# Side-chain changes in a minibinder against a peptidase A2 domain

The surface covered by this 92-residue minibinder was mostly β-strand, with aromatic side chains lying among lysines and glutamates, and loops and a helical arginine at its edges. It belonged to a peptidase A2 domain-containing protein from the Microgenomates group.

Target sequence, possibly one domain of the protein: MALIFPFEKRTSSIFKEVFRPVAQVFLYSEAKKIWYEIWMIVDTGADYTLLPKHLADRLGIDLNKECQLFKTSGIGGEEKVYLKKNLKVKIGNWARVVPVGFLNKENIPPLLGRQGFLETFEVLFSSNHTINFSVK

Starting binder: MSEAERRAVELIRRFVDGLYTDEGLRAGLRRYRRENPEMFYGYDDEEAEALAITGAAVGWAAALARQNGLDRGQEFRLREVASDAIEEVFAQ

This is the structural model for those sequences.
Amino acid sequence: MALIFPFEKRTSSIFKEVFRPVAQVFLYSEAKKIWYEIWMIVDTGADYTLLPKHLADRLGIDLNKECQLFKTSGIGGEEKVYLKKNLKVKIGNWARVVPVGFLNKENIPPLLGRQGFLETFEVLFSSNHTINFSVK
Amino acid sequence: MSEAERRAVELIRRFVDGLYTDEGLRAGLRRYRRENPEMFYGYDDEEAEALAITGAAVGWAAALARQNGLDRGQEFRLREVASDAIEEVFAQ
Repeated sequence: MALIFPFEKRTSSIFKEVFRPVAQVFLYSEAKKIWYEIWMIVDTGADYTLLPKHLADRLGIDLNKECQLFKTSGIGGEEKVYLKKNLKVKIGNWARVVPVGFLNKENIPPLLGRQGFLETFEVLFSSNHTINFSVK
Repeated sequence: MSEAERRAVELIRRFVDGLYTDEGLRAGLRRYRRENPEMFYGYDDEEAEALAITGAAVGWAAALARQNGLDRGQEFRLREVASDAIEEVFAQ
């Protein structure tokens, strides 16, 4: 059974319209006992899921106590990442527990990455501007 | 914010309150969980109820957006209103 999301249409100063693959996921806050709904960009270039740092506060995650801090060298230079190893995530009828990096950068979009998540699905990017998740 | 969007925000907040206070809506949540066990397998009762509440709230927000012909940006804001409303109730 496949789970299908339409791409997100956005205005662009260069191309007029662009279409980005997005997926509806739910993230669980252990501290607050509440699920947070979020639409994330599906990013096959991301080794793991990356969230802006302020979402840690919303999820009730203490970055200093619950995360391991790494410095990484990326395209945009040096970045600090707070890695939470085990975040409960739900997409459609599928549950996953995934590593999540909280970036010490503001205004990044939430990025849904490969480790523990995308690599566990067959993912189809359709020219009709839909993204399809399925399992074998 | 358009008038249709403003009215939808009010309806969403009332619906979210009802998911915690109205026996009909709560019975509906329990029935949904029973009829869709695969969506809730592996979660304890508190986690599953919380998932059902969030799912119902954001689903209602999306339906209201479609019903009122709102664009995707407006729909996104309405879904955030649903999530914010849940957090506000739960924090009490």

The binder's third helix lay across target Phe26 and Trp35, the preceding loop reached target Lys90 and Asn93, and the fourth helix formed salt bridges with target Lys32, Glu37 and Arg58. All structures and binding outcomes here were predicted, with no affinity measurements behind them. Each design changed one binder residue in the parent sequence, meaning the best so far, and was compared with it.

1. p.Leu51Phe replaced a third-helix leucine that lay against target Phe26, Trp35 and Lys90. The change was predicted to be very harmful and was dropped. No reliable bound arrangement emerged, so there were no new contacts to read; presumably a rigid, flat ring could not match the leucine's fit.

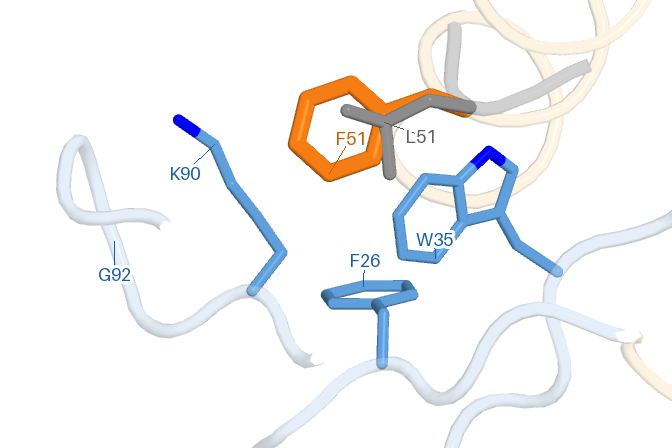
p.Leu51Phe overlaid on the parent's pose, with the old side chain gray, the new one orange, and target Phe26, Trp35, Lys90 and Gly92 blue. These views use one predicted model apiece and draw its polar contacts as dashes; only those that persist from model to model count as bonds in the text.

2. p.Gly55Leu added a side chain one turn along, where glycine had only grazed target Phe26. This design was expected to be a much stronger binder and became the parent sequence. Leu55 settled against target Phe26, which binder Leu51 ceased to touch, while binder Met39 and Phe76 gained packing with target Lys90 and Trp39, respectively. Leucine probably filled an empty space over the aromatic ring, and may also have steadied the helix.

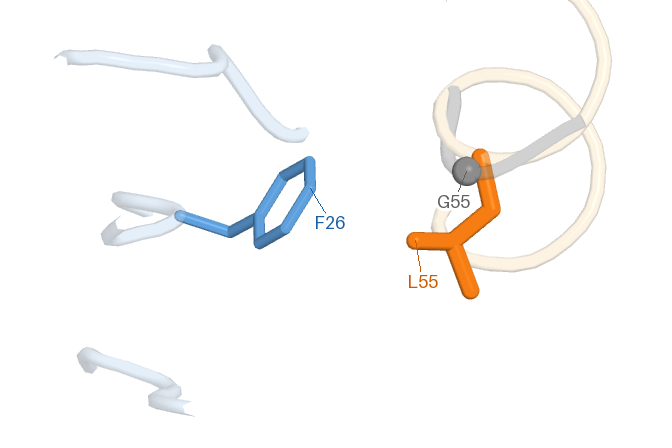
p.Gly55Leu beside target Phe26.

3. p.Leu51His altered the leucine that now rested on target Trp35 and Lys90. A much weaker binder was expected, and the parent sequence stood. The complex could not be modelled with confidence. Histidine is both flat and polar, and likely made a poor substitute against an indole ring and the hydrocarbon stem of a lysine.

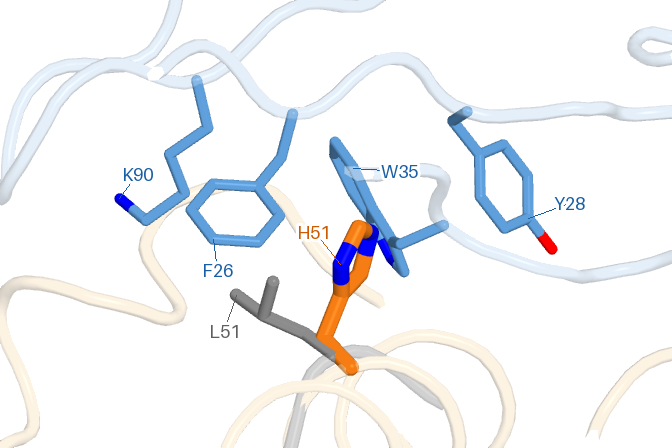
p.Leu51His overlaid on the parent's pose, with target Phe26, Tyr28, Trp35 and Lys90.

4. p.Tyr43Leu exchanged a loop tyrosine that contacted target Trp35 and Lys90. Predicted to be helpful, it joined p.Gly55Leu in the parent sequence. Leu43 kept only the Trp35 contact; binder Leu51 regained target Phe26, and binder Met39 lost its packing against target Lys90. The smaller side chain may have let neighbouring residues seat better around the aromatic patch.

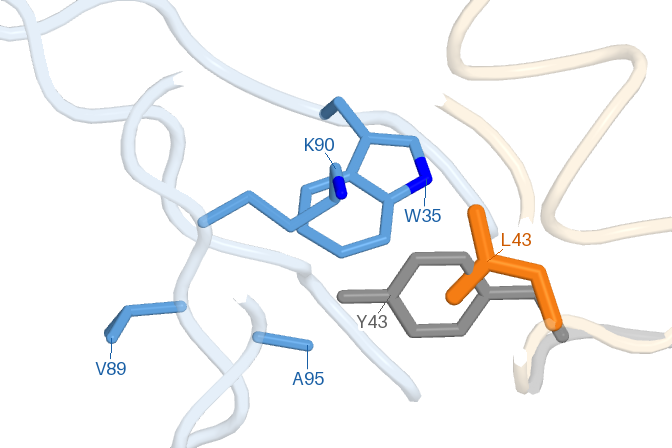
p.Tyr43Leu with target Trp35, Val89, Lys90 and Ala95.

5. p.Thr54Ile changed a third-helix threonine that touched target Phe26 and Trp35 and hydrogen-bonded to the Trp35 backbone. It was predicted to be very harmful and was not kept. Isoleucine touched both rings and target Glu37 as well, but had no hydroxyl to offer. The extra packing apparently could not repay leaving a backbone group without its partner.

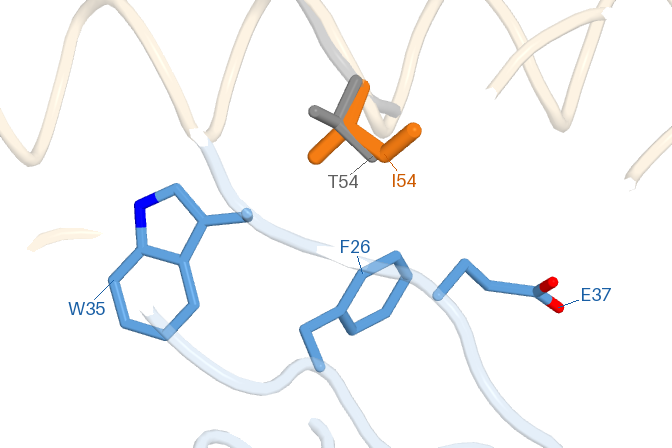
p.Thr54Ile with target Phe26, Trp35 and Glu37.

6. p.Glu38His swapped a loop glutamate lying against target Asn93. The change was predicted to be harmless but no help, so glutamate stayed. Histidine made the same contact, suggesting that it did not depend on a negative charge.

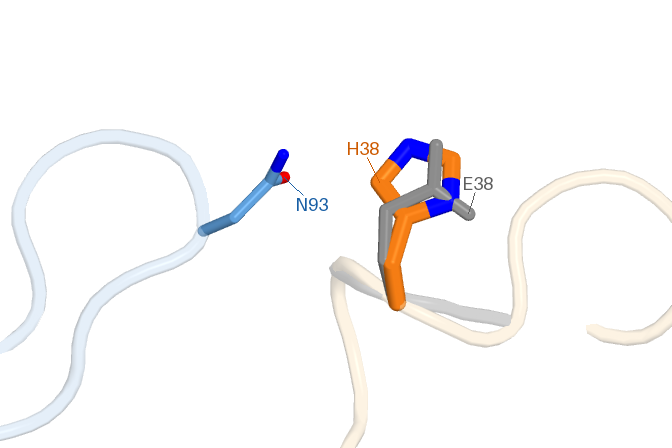
p.Glu38His beside target Asn93.

7. p.Met39Ile altered the next loop residue, which touched target Gly92 and made a backbone hydrogen bond to target Lys90. Predicted binding was about the same, and the parent sequence was retained. Isoleucine lost the Gly92 contact but kept the hydrogen bond, which probably needed no particular side chain.

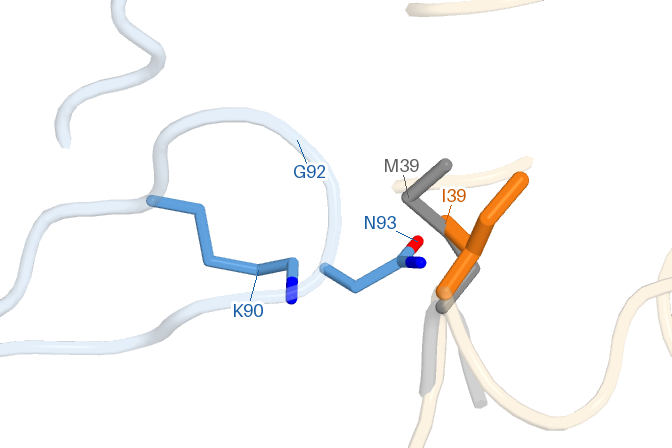
p.Met39Ile with target Lys90, Gly92 and Asn93.

8. p.Glu87Met replaced a fourth-helix glutamate that formed salt bridges with target Lys32 and Arg58 and leaned on target Tyr36. The design was expected to be a weaker binder and was set aside. Methionine lay against target Ile34 and Tyr36, and several contacts shifted elsewhere. Both bridges were gone, and hydrophobic contact seemed a poor exchange between two positive charges.

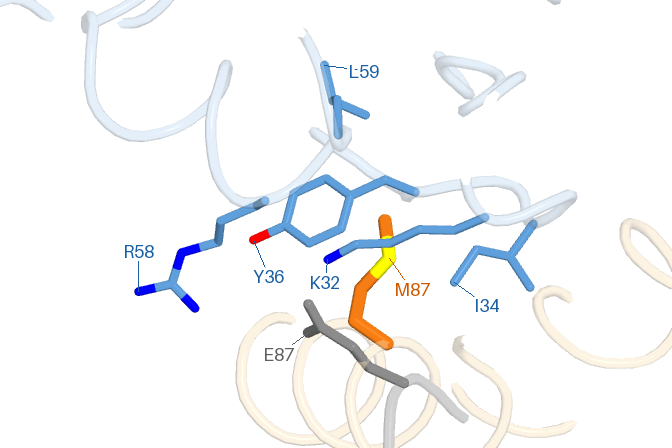
p.Glu87Met with target Lys32, Ile34, Tyr36, Arg58 and Leu59.

9. p.Glu87Trp put a large ring in place of the same glutamate between target Lys32 and Arg58. This was predicted to be harmful, and glutamate remained. Tryptophan touched target Lys32 and Ile34 but formed neither bridge, and binder Glu80 also lost its bridge to target Arg58. Lost charge pairing was again the likely cost.

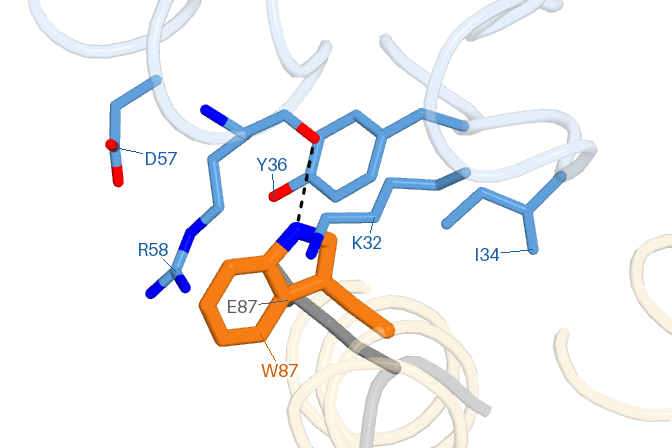
p.Glu87Trp with target Lys32, Ile34, Tyr36, Asp57 and Arg58.

10. p.Ser83Trp enlarged a fourth-helix serine that had scarcely reached target Tyr36 and Arg58. A weaker binder was expected, so the change was discarded. Tryptophan spread over target Tyr36, Glu37, Ile38 and Arg58, but binder Phe76 left target Trp39 and binder Glu80 lost its bridge to Arg58. The bulk probably won its contacts at its neighbours' expense.

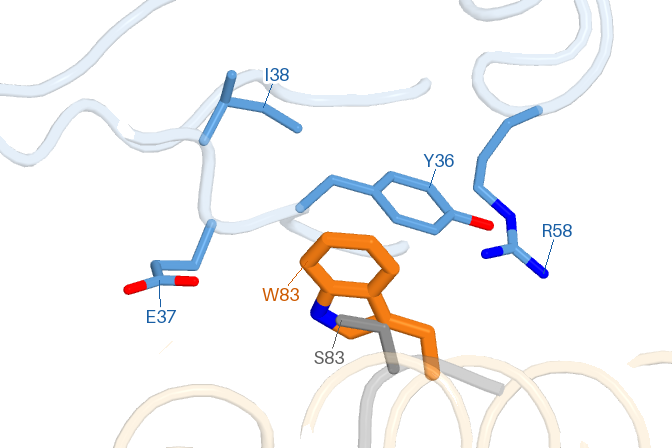
p.Ser83Trp with target Tyr36, Glu37, Ile38 and Arg58.

11. p.Glu38Gln turned the loop glutamate next to target Asn93 into its amide. It was predicted to be harmless, without enough difference to replace the parent sequence. Glutamine still met Asn93, and because it removed the charge while preserving the shape, it argued more directly that charge mattered little here.

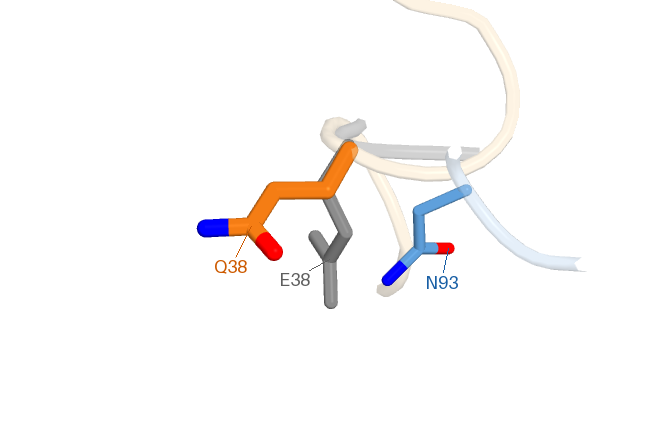
p.Glu38Gln beside target Asn93.

12. p.Leu51Val shortened the leucine nestled among target Phe26, Trp35 and Lys90. The design was expected to be a far weaker binder and went no further. No trustworthy placement on the target was found. Valine has less reach and, being β-branched, suits helices less well; taken with phenylalanine and histidine, it implied that this site needed leucine's shape as well as its hydrophobicity.

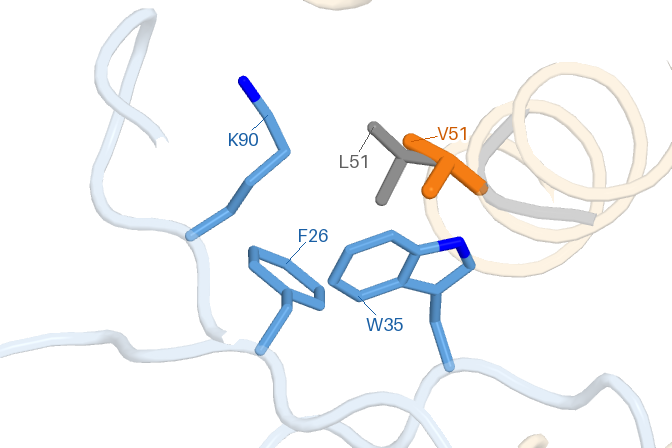
p.Leu51Val overlaid on the parent's pose, with target Phe26, Trp35 and Lys90.

13. p.Met39Leu replaced the methionine that lay on target Gly92 and bonded through its backbone to target Lys90. The predicted effect was neutral, and methionine stayed. Leucine preserved only the hydrogen bond, so the Gly92 contact again looked dispensable.

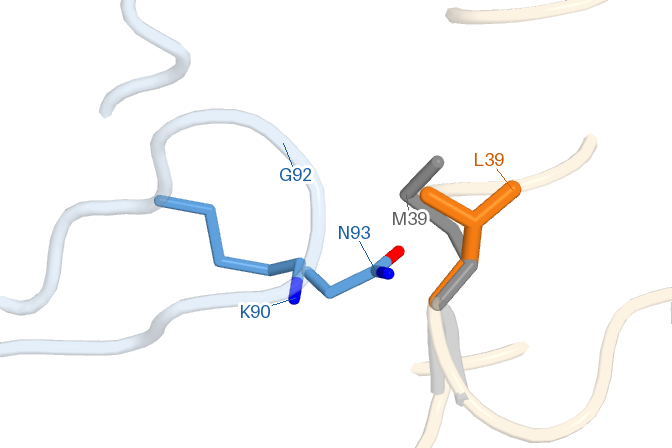
p.Met39Leu with target Lys90, Gly92 and Asn93.

14. p.Glu87Leu substituted a compact hydrophobic residue for the glutamate contacting target Lys32, Tyr36 and Arg58. It was predicted to be harmful and was left out. Leucine packed against target Ile34 and Tyr36, and binder Ala91 replaced binder Phe90 against target Lys32. Three differently shaped uncharged residues had now fared alike, pointing to the missing carboxylate.

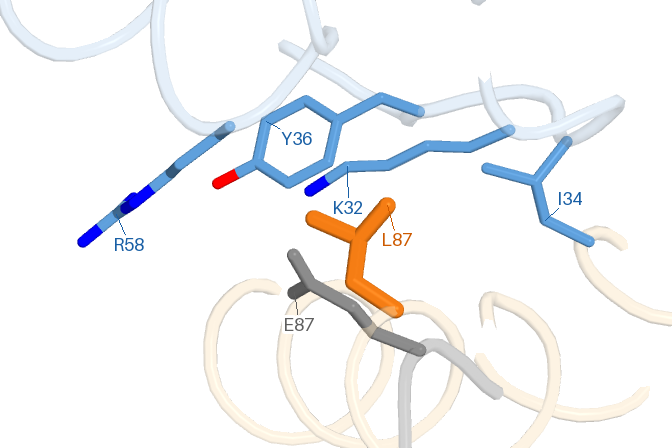
p.Glu87Leu with target Lys32, Ile34, Tyr36 and Arg58.

15. p.Val58Thr introduced a hydroxyl where a third-helix valine touched target Glu37. The design was expected to bind about as well as the parent sequence, which was kept. Threonine held the same contact without gaining a hydrogen bond, so its similar outline was probably sufficient.

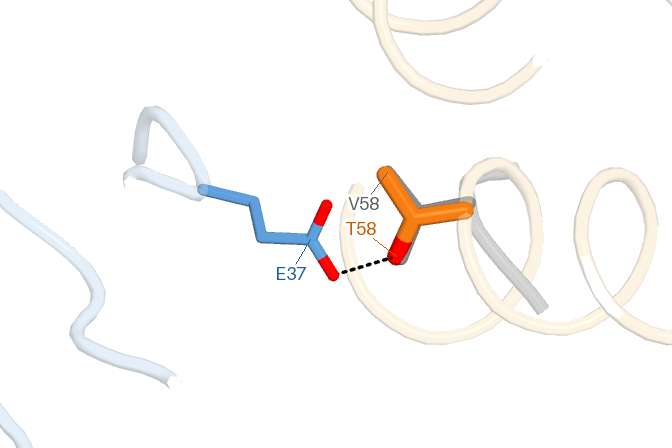
p.Val58Thr beside target Glu37.

16. p.Ser83Glu placed a charge where serine had lightly brushed target Tyr36 and Arg58. The change was predicted to be harmful and was not adopted. Glutamate touched Tyr36, bridged to Arg58 and hydrogen-bonded to the backbone of target Glu37, but also approached that residue's negative charge. Binder Glu80 lost its Arg58 bridge, and binder Leu51 and Val58 lost target Phe26 and Glu37, respectively. As with tryptophan, a larger residue seemed to displace existing interactions, here perhaps with repulsion added.

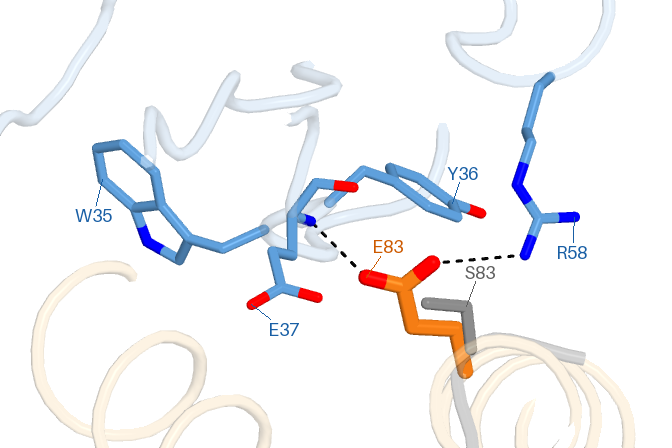
p.Ser83Glu with target Trp35, Tyr36, Glu37 and Arg58.

17. p.Met39Lys brought a positive charge to the loop position contacting target Lys90 and Gly92. Predicted to be harmless but no better, it was not carried forward. The backbone bond to Lys90 survived and the Gly92 contact went; the new charge presumably stayed in solvent, clear of the target's lysine.

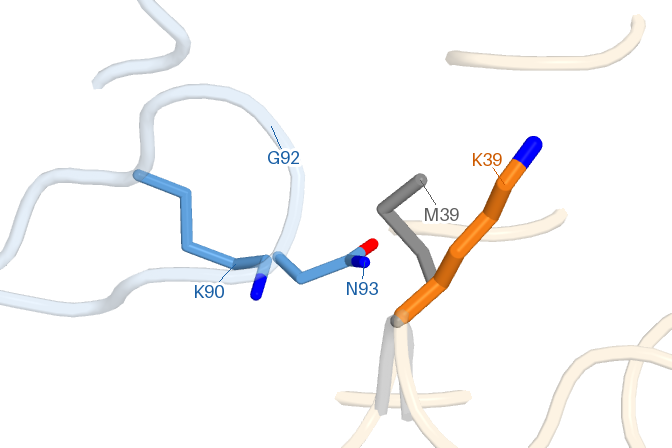
p.Met39Lys with target Lys90, Gly92 and Asn93.

18. p.Met39Glu put the opposite charge in place of that methionine beside target Lys90 and Gly92. Expected binding hardly moved, and the parent sequence stood. Glutamate kept the backbone bond but formed no salt bridge, while binder Leu43 gained contact with Lys90. Tolerance of either charge suggested that the main chain did the work here.

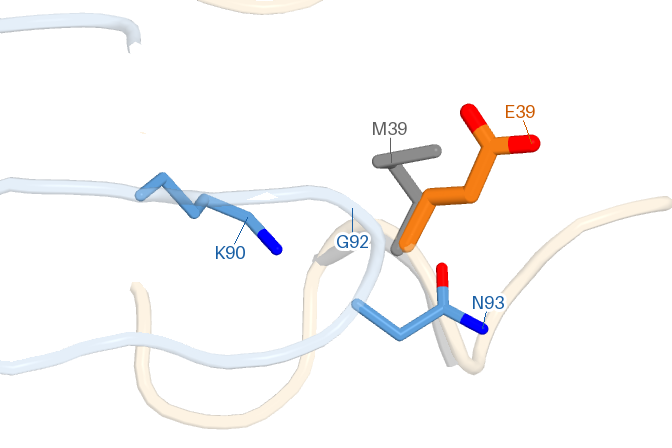
p.Met39Glu with target Lys90, Gly92 and Asn93.

19. p.Val58Met lengthened the residue resting on target Glu37. The change was predicted to be harmless, with no clear benefit, and valine was retained. Methionine still touched Glu37, and binder Arg79 gained packing there too. A charged partner probably offered little reward for more hydrophobic surface.

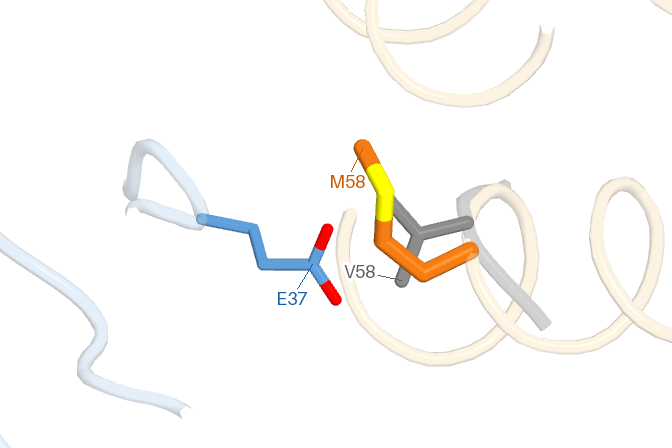
p.Val58Met beside target Glu37.

The best design was p.Tyr43Leu + p.Gly55Leu, which had a confidently modelled interface and was expected to be a much stronger binder than the start.

Final binder: MSEAERRAVELIRRFVDGLYTDEGLRAGLRRYRRENPEMFYGLDDEEAEALAITLAAVGWAAALARQNGLDRGQEFRLREVASDAIEEVFAQ

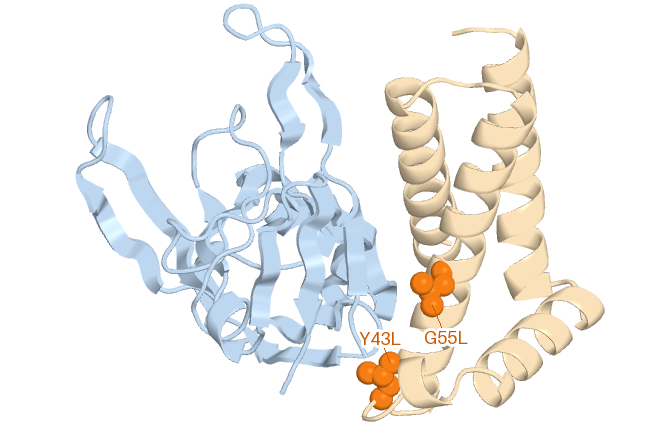
The final complex, with the target pale blue, the binder pale orange, and the side chains of p.Tyr43Leu + p.Gly55Leu as orange spheres.

The predictions favored, above all, well-fitted aliphatic packing over target Phe26 and Trp35. On the binder, that meant leucine at 51, leucine over glycine at 55 and, with a smaller gain, leucine over tyrosine at 43. Within this patch they favored threonine at 54, whose hydroxyl could reach the target's Trp35 backbone. On the fourth helix they preferred glutamate at 87, paired with target Lys32 and Arg58, and a small serine at 83 that left the bridge from binder Glu80 intact.

Binder positions 38, 39 and 58 accepted every replacement tried, without predicted gain. The changes to avoid were rings or a shorter branch at 51, loss of the hydroxyl at 54, hydrophobic residues at 87, and larger residues at 83, where new contacts came with the loss of existing ones.